# Designing a nanobody against a peptidyl-prolyl cis-trans isomerase

Target, a peptidyl-prolyl cis-trans isomerase: MSENTNPIATIETTKGQMTLELWKDIAPGTVNNFTKLANEKFYDGTCFHRIMAGFMIQGGDPQTKDQSLQDLWGTGGPGHTIKAEFNERPHVRGVISMARSASPDSAGSQFFICLDNASFLDGQYTAFGTLSSGDDVLVDIGNTPVESSNSGENSKPKERIEVTSIRVS

Starting nanobody, numbered sequentially along the chain: EVKLVESGGGLVQPGGSLRLSCAASGFTFVLLSFGWYRQTPGKQRDLVADINPLGRAKYGDSVKGRFTISRDNTKNTVYLQMNSLKPEDTAVYYCAAKHPFAEEGTYWGQGTQVTVSS

Here is the predicted structure of the unmutated complex.
Amino acid sequence: MSENTNPIATIETTKGQMTLELWKDIAPGTVNNFTKLANEKFYDGTCFHRIMAGFMIQGGDPQTKDQSLQDLWGTGGPGHTIKAEFNERPHVRGVISMARSASPDSAGSQFFICLDNASFLDGQYTAFGTLSSGDDVLVDIGNTPVESSNSGENSKPKERIEVTSIRVS
Amino acid sequence: EVKLVESGGGLVQPGGSLRLSCAASGFTFVLLSFGWYRQTPGKQRDLVADINPLGRAKYGDSVKGRFTISRDNTKNTVYLQMNSLKPEDTAVYYCAAKHPFAEEGTYWGQGTQVTVSS
Repeated sequence: MSENTNPIATIETTKGQMTLELWKDIAPGTVNNFTKLANEKFYDGTCFHRIMAGFMIQGGDPQTKDQSLQDLWGTGGPGHTIKAEFNERPHVRGVISMARSASPDSAGSQFFICLDNASFLDGQYTAFGTLSSGDDVLVDIGNTPVESSNSGENSKPKERIEVTSIRVS
Repeated sequence: EVKLVESGGGLVQPGGSLRLSCAASGFTFVLLSFGWYRQTPGKQRDLVADINPLGRAKYGDSVKGRFTISRDNTKNTVYLQMNSLKPEDTAVYYCAAKHPFAEEGTYWGQGTQVTVSS
């Protein structure tokens, strides 16, 4: 009998390190896409560009590597989309899930990590893993002061929270 | 695509009240953040209030304590209760919505006129 062990993502940030267990058996296409992008250094130098206290932190836009593109942050991706892998895992604190536009099959590279229970997302977003260490880092990132974005949402971090690397093992 | 239809505007005396409504369709309502904006001729749209999917609200300084934004997930509707209205509140009021996880754009309604004069 072969052993199945879930991949572990290590996210290095300017606030510290977080590790996440990725649910390859539940969201295989999503986990494979995230793993490929991470290990190709696609996420290196991105930032968490959207933070909503008590809800989630969002990152994974390659355009966030470039401050001159700030008006476009949130619109970027890896040049392809992946199909939704909606599943029964609840969106609770520490769950990582794929951001997307209105179309279910529009996820690319952007992801979010829940800061609290967000059950209104269940079955409509691809949850693909959960925090296994670094909750103190998640707290610190989630408490970053924010200001209004151009859309009026109170979510633009007042300081840059850089993702220096993501590696999956 | 998100579609937004505002209603409830009109003419009201200073000190009066109005309740604006914004009916939303074309996306799962509970996932959206919403805002109310207002615009006078020749000026940019100003944020009046916003509300996130968790029901948490923020207000512009000039309307704090007088205006209340709310959302009703069963009716797919966002409201702006406007009390103690002043002539300075005269504007076209726009409902806006934002996708939960993409920053690429804002959806706008057509606007509803609010006029505060004696």

Every structure and every effect on binding described here is computed rather than measured.

## 1. V30T+F101L

Does V30T+F101L in the starting nanobody tend to improve or spoil binding?

Prediction: It tends to spoil it. The mutant adds a hydroxyl in CDR1, the first binding loop, and removes an aromatic ring from CDR3, the third. Neither design is placed reliably on the target, so contacts cannot explain the loss. The start remains the running best.

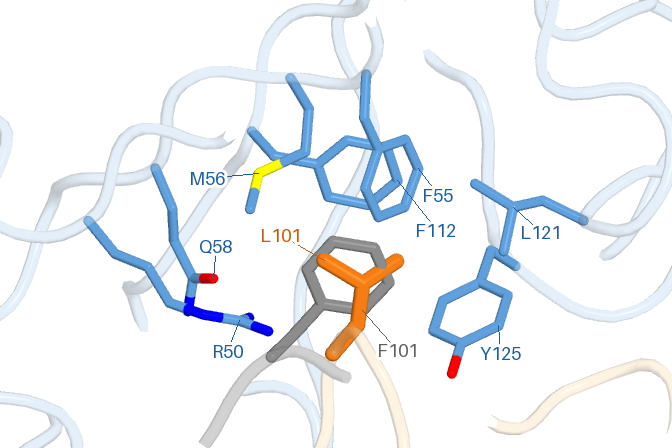
The binder's F101L is shown with the old side chain in gray, the new one in orange, and target residues including F55, F112 and Y125 in blue. These views use one predicted model apiece and draw its polar contacts as dashes; a bond that most other predictions lack is treated as absent in the text.

## 2. F27L+P100D

What is your call on F27L+P100D: keep, cut, or indifferent?

Prediction: Cut; modelled binding worsens. CDR1 loses an aromatic ring, while CDR3 trades a rigid proline for an acid. Both poses are uncertain, and either mutation could be responsible.

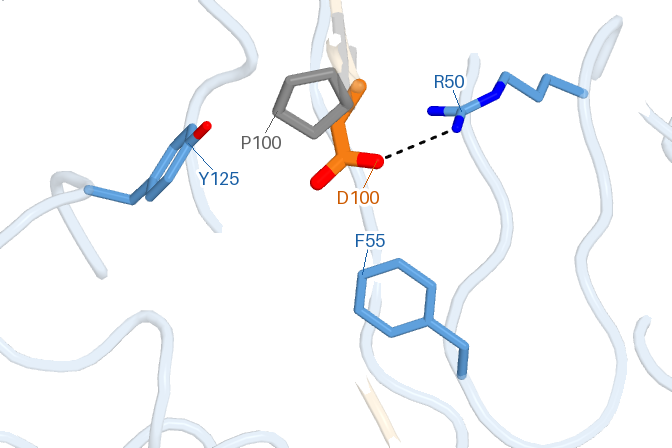
The binder's P100D is shown with target R50, F55 and Y125.

## 3. P100H

True or false: P100H would boost the binder's affinity for the target.

Prediction: False; computed affinity goes down. Proline restricts the backbone, so histidine may loosen CDR3 or simply fit poorly. There is no dependable pose to test either idea.

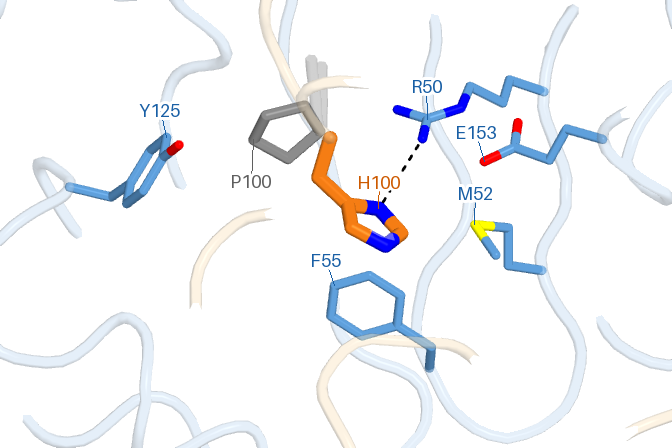
The binder's P100H appears with target residues including R50, M52 and F55.

## 4. K98N+E104Y

Would you expect K98N+E104Y to help or hurt binding?

Prediction: It is expected to hurt. CDR3 loses a positive and a negative charge and gains an amide and a bulky ring. The binder's placement stays unresolved, and the two effects cannot be separated.

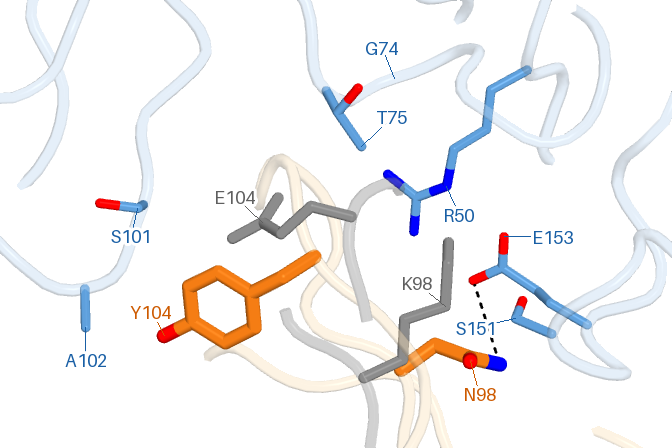
The binder's K98N+E104Y is shown with target residues including T75, S101 and S151.

## 5. R56V

Keep, cut, or indifferent: where does R56V fall?

Prediction: Indifferent; modelled binding is about flat. A long, positive side chain in CDR2 becomes short and hydrophobic, with no trustworthy pose before or after. The arginine seems to matter little at this stage, and the running best retains it.

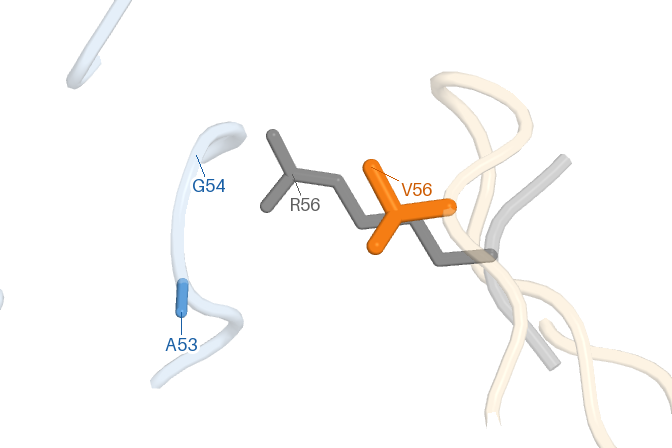
The binder's R56V is shown with target A53 and G54.

## 6. P100K

True or false: P100K would strengthen binding.

Prediction: False; predicted affinity falls. Contacts again remain undefined. Lysine and histidine each do worse than proline at this CDR3 position, which suggests that larger, polar side chains suit it poorly.

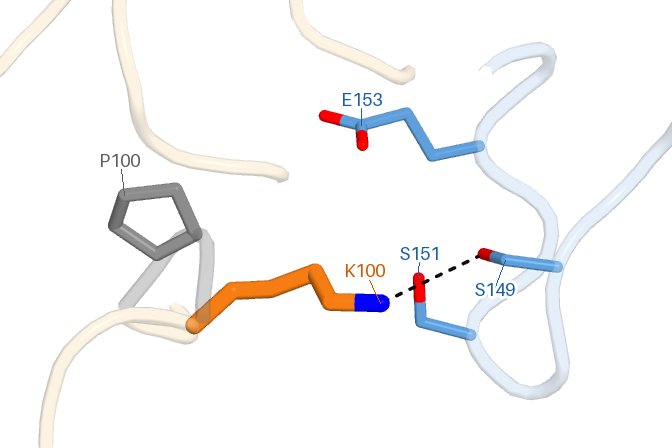
P100K is shown with target S149, S151 and E153, with the old binder laid onto the new pose.

## 7. L31W

Is L31W likely to improve binding or spoil it?

Prediction: It is predicted to spoil it. This CDR1 position stays hydrophobic but becomes much bulkier. Tryptophan may be too large, though without a settled pose no particular clash can be named.

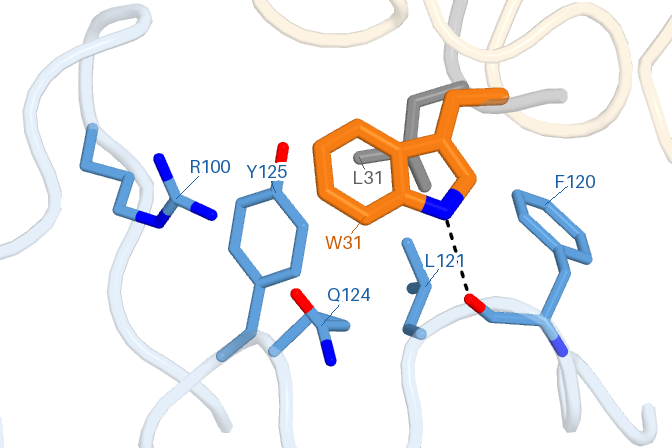
The binder's L31W appears with target residues including F120, L121 and Y125.

## 8. E104N

Make a call on E104N: keep, cut, or indifferent?

Prediction: Keep; computed binding improves, and this mutant becomes the running best. The binder now has a definable pose, yet its N104, in CDR3, makes no consistent contact with the target.

The benefit is therefore probably indirect, perhaps through loop shape or the loss of an unfavorable charge. K98N+E104Y also removes that charge and does worse, so the replacement residue or the retained K98 may matter too.

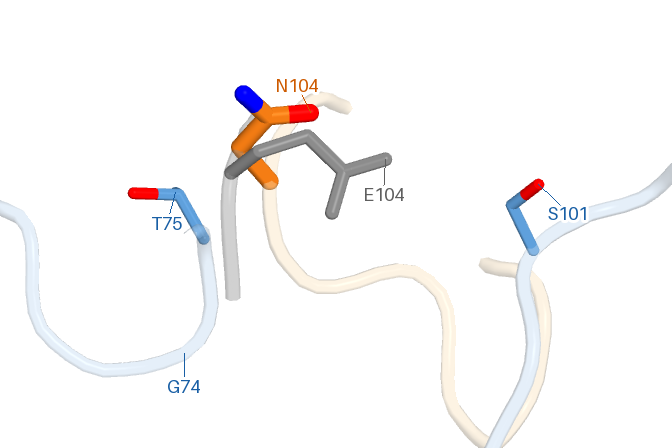
The binder's E104N is shown with target G74, T75 and S101.

## 9. H99D

True or false: adding H99D to the running best would raise affinity.

Prediction: False; modelled affinity drops sharply. In CDR3, H99 rests against target S101 and A102 and hydrogen-bonds to the target's Y125 and S101 backbone. With aspartate, the binder loses its reliable placement. The shorter, charged side chain probably cannot reproduce the ring's combination of packing and hydrogen bonding.

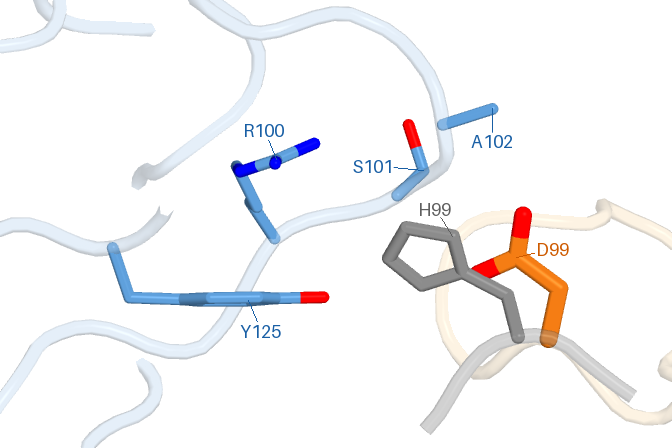
H99D is shown with target R100, S101, A102 and Y125, with the mutant laid onto the earlier design's pose.

## 10. L31K+E103Q

Does L31K+E103Q tend to improve or spoil binding to the target?

Prediction: It spoils computed binding badly. Beforehand, L31 in CDR1 lies against target F120, L121, Q124 and Y125, while E103 in CDR3 touches target T75 and hydrogen-bonds to target Q110. The mutant has no clear pose.

Burying a lysine in that largely hydrophobic patch is plausibly costly, and glutamine may weaken the hydrogen bond. Neither mutation is tested alone.

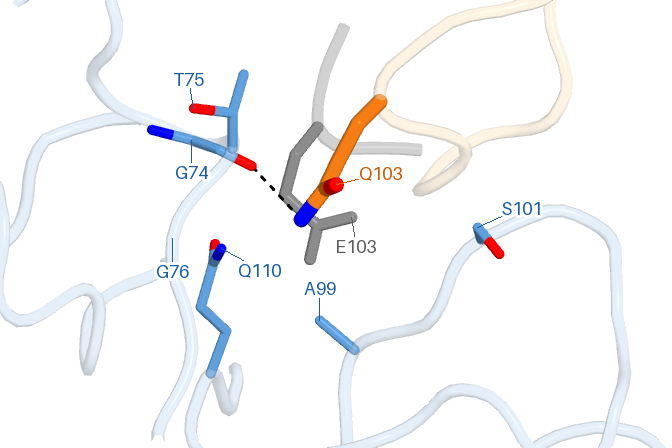
The binder's E103Q appears with target residues including G74, T75 and Q110.

## 11. F101Q

Would you keep F101Q, cut it, or be indifferent?

Prediction: Cut; predicted binding weakens. The binder's F101 reaches from CDR3 into a mostly hydrophobic pocket formed by target F55, M56, Q58, A99, F112, L121 and Y125. With glutamine, the pose becomes uncertain. A flexible, polar amide probably fills this space less well than a flat, nonpolar ring.

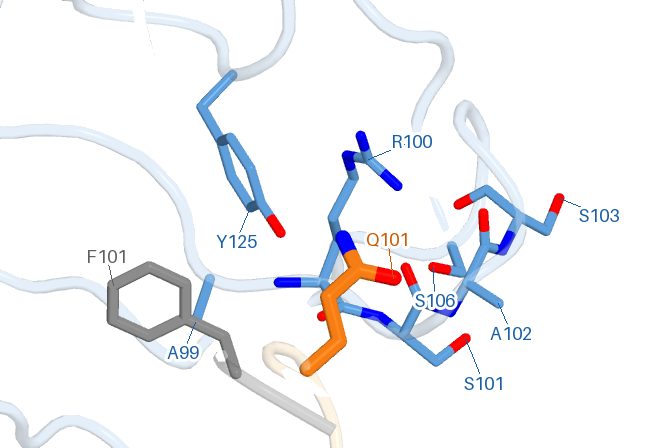
F101Q is shown with target residues including A99, S101 and Y125, with the mutant laid onto the earlier design's pose.

## 12. V30R+P53V

True or false: V30R+P53V would increase affinity.

Prediction: True; computed affinity goes up, and both mutations join E104N in the running best. In CDR1, V30 only grazes target F120, whereas R30 packs against it. In CDR2, P53 touches target F120, and V53 reaches target F55 as well.

Nearby, binder N52 now meets target M52, binder L54 meets target F55, and binder R56 hydrogen-bonds to the backbone of target A53. Binder P100 loses contact with target Y125. Broader coverage of the two phenylalanines and a closer-fitting CDR2 may explain the gain, but the credit belongs to the pair.

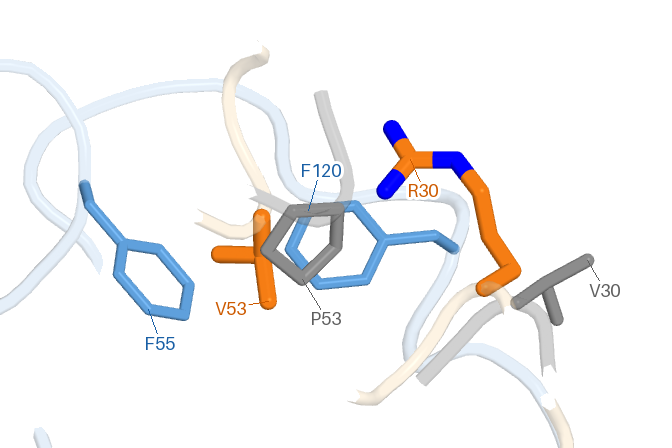
The binder's V30R+P53V is shown with target F55 and F120.

## 13. P100V

Does P100V tend to strengthen or weaken binding?

Prediction: It strengthens modelled binding and is carried into the running best. Like the proline, V100 hydrogen-bonds through its backbone to target R50, and it adds contact with target F55.

A compact, nonpolar side chain plausibly suits that aromatic neighbor better than aspartate, histidine or lysine would. Those three are tested only in the starting design, however, and aspartate only alongside F27L.

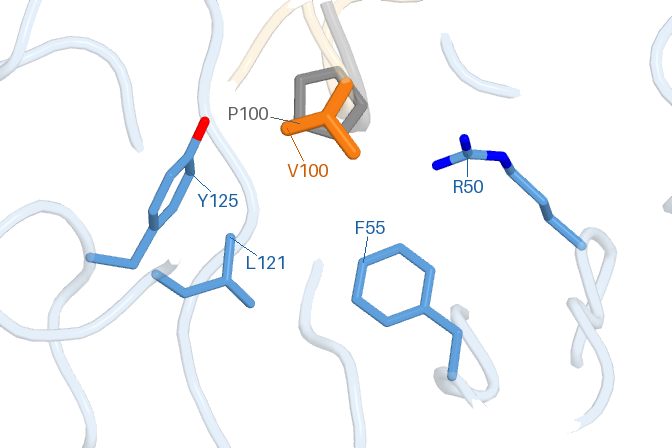
The binder's P100V appears with target R50, F55, L121 and Y125.

## 14. F27L+F101H

What is your verdict on F27L+F101H: keep, cut, or indifferent?

Prediction: Cut; computed binding worsens greatly. Binder position 27 touches target A102 with either side chain. Binder H101 keeps target A99, F112 and Y125, adding a hydrogen bond to the last, but gives up F55, M56, Q58 and L121. The binder's L31, L54 and E103 also lose touch with target Q124, F120 and G74, respectively.

New hydrogen bonds from binder Y37 and K98 to target S151 do not compensate. An underfilled pocket is the likeliest cause, although F27L may contribute.

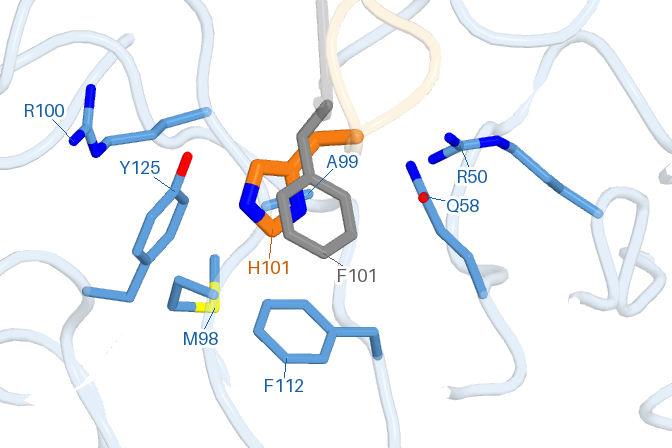
The binder's F101H is shown with target residues including A99, F112 and Y125.

## 15. K58Y+F101D

True or false: K58Y+F101D would tighten binding.

Prediction: False; predicted affinity falls steeply. In the running best, K58 in CDR2 hydrogen-bonds to the backbone of target G152 and lies against target N154, while F101 fills its pocket. The mutant cannot be placed with confidence. An acid probably suits that hydrophobic pocket poorly, and tyrosine may disrupt the lysine's contacts, but their shares are unknown.

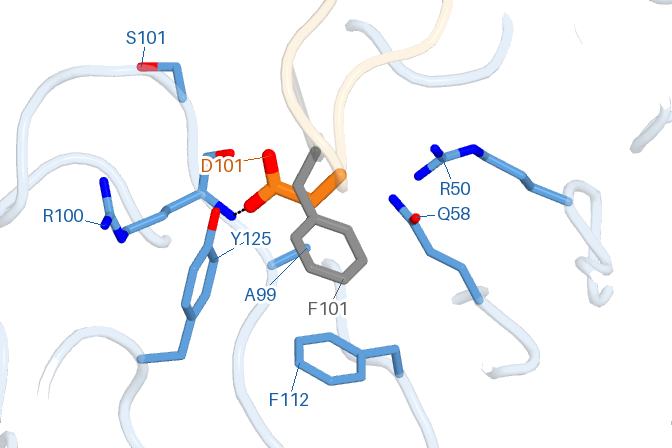
The binder's F101D appears with target residues including R50, Q58, F112 and Y125.

## What this target wants from a binder

The overall best design carries V30R+P53V+P100V+E104N: EVKLVESGGGLVQPGGSLRLSCAASGFTFRLLSFGWYRQTPGKQRDLVADINVLGRAKYGDSVKGRFTISRDNTKNTVYLQMNSLKPEDTAVYYCAAKHVFAENGTYWGQGTQVTVSS

Its predicted binding is far better than the start's, and its interface is modelled with moderate confidence.

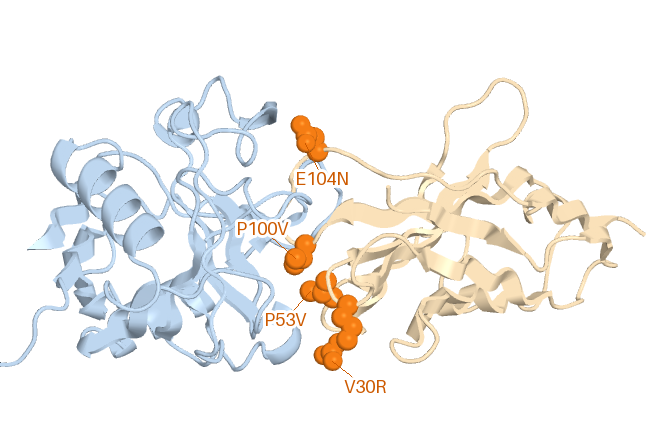
The final complex is shown with the target in pale blue, the binder in pale orange and the mutated side chains as orange spheres.

The predictions favor a hydrophobic center, with binder F101 in the pocket lined by target F55, M56, F112, L121 and Y125. Every mutant that replaces this ring does worse, although only F101Q isolates the position. Around it, they favor compact nonpolar side chains at binder L31, V53 and V100, which join L54 and the long R30 in covering target F55 and F120. R30 and V53 are supported only as a pair.

At the edges, the predictions favor keeping binder H99 beside target A102 and a neutral asparagine at binder position 104. Binder R56 and K58 hydrogen-bond to the target's backbone, though neither is shown to be essential. The predictions argue against polar or charged side chains at binder positions 100 and 101, an acid at 99, and tryptophan, or probably lysine, at 31.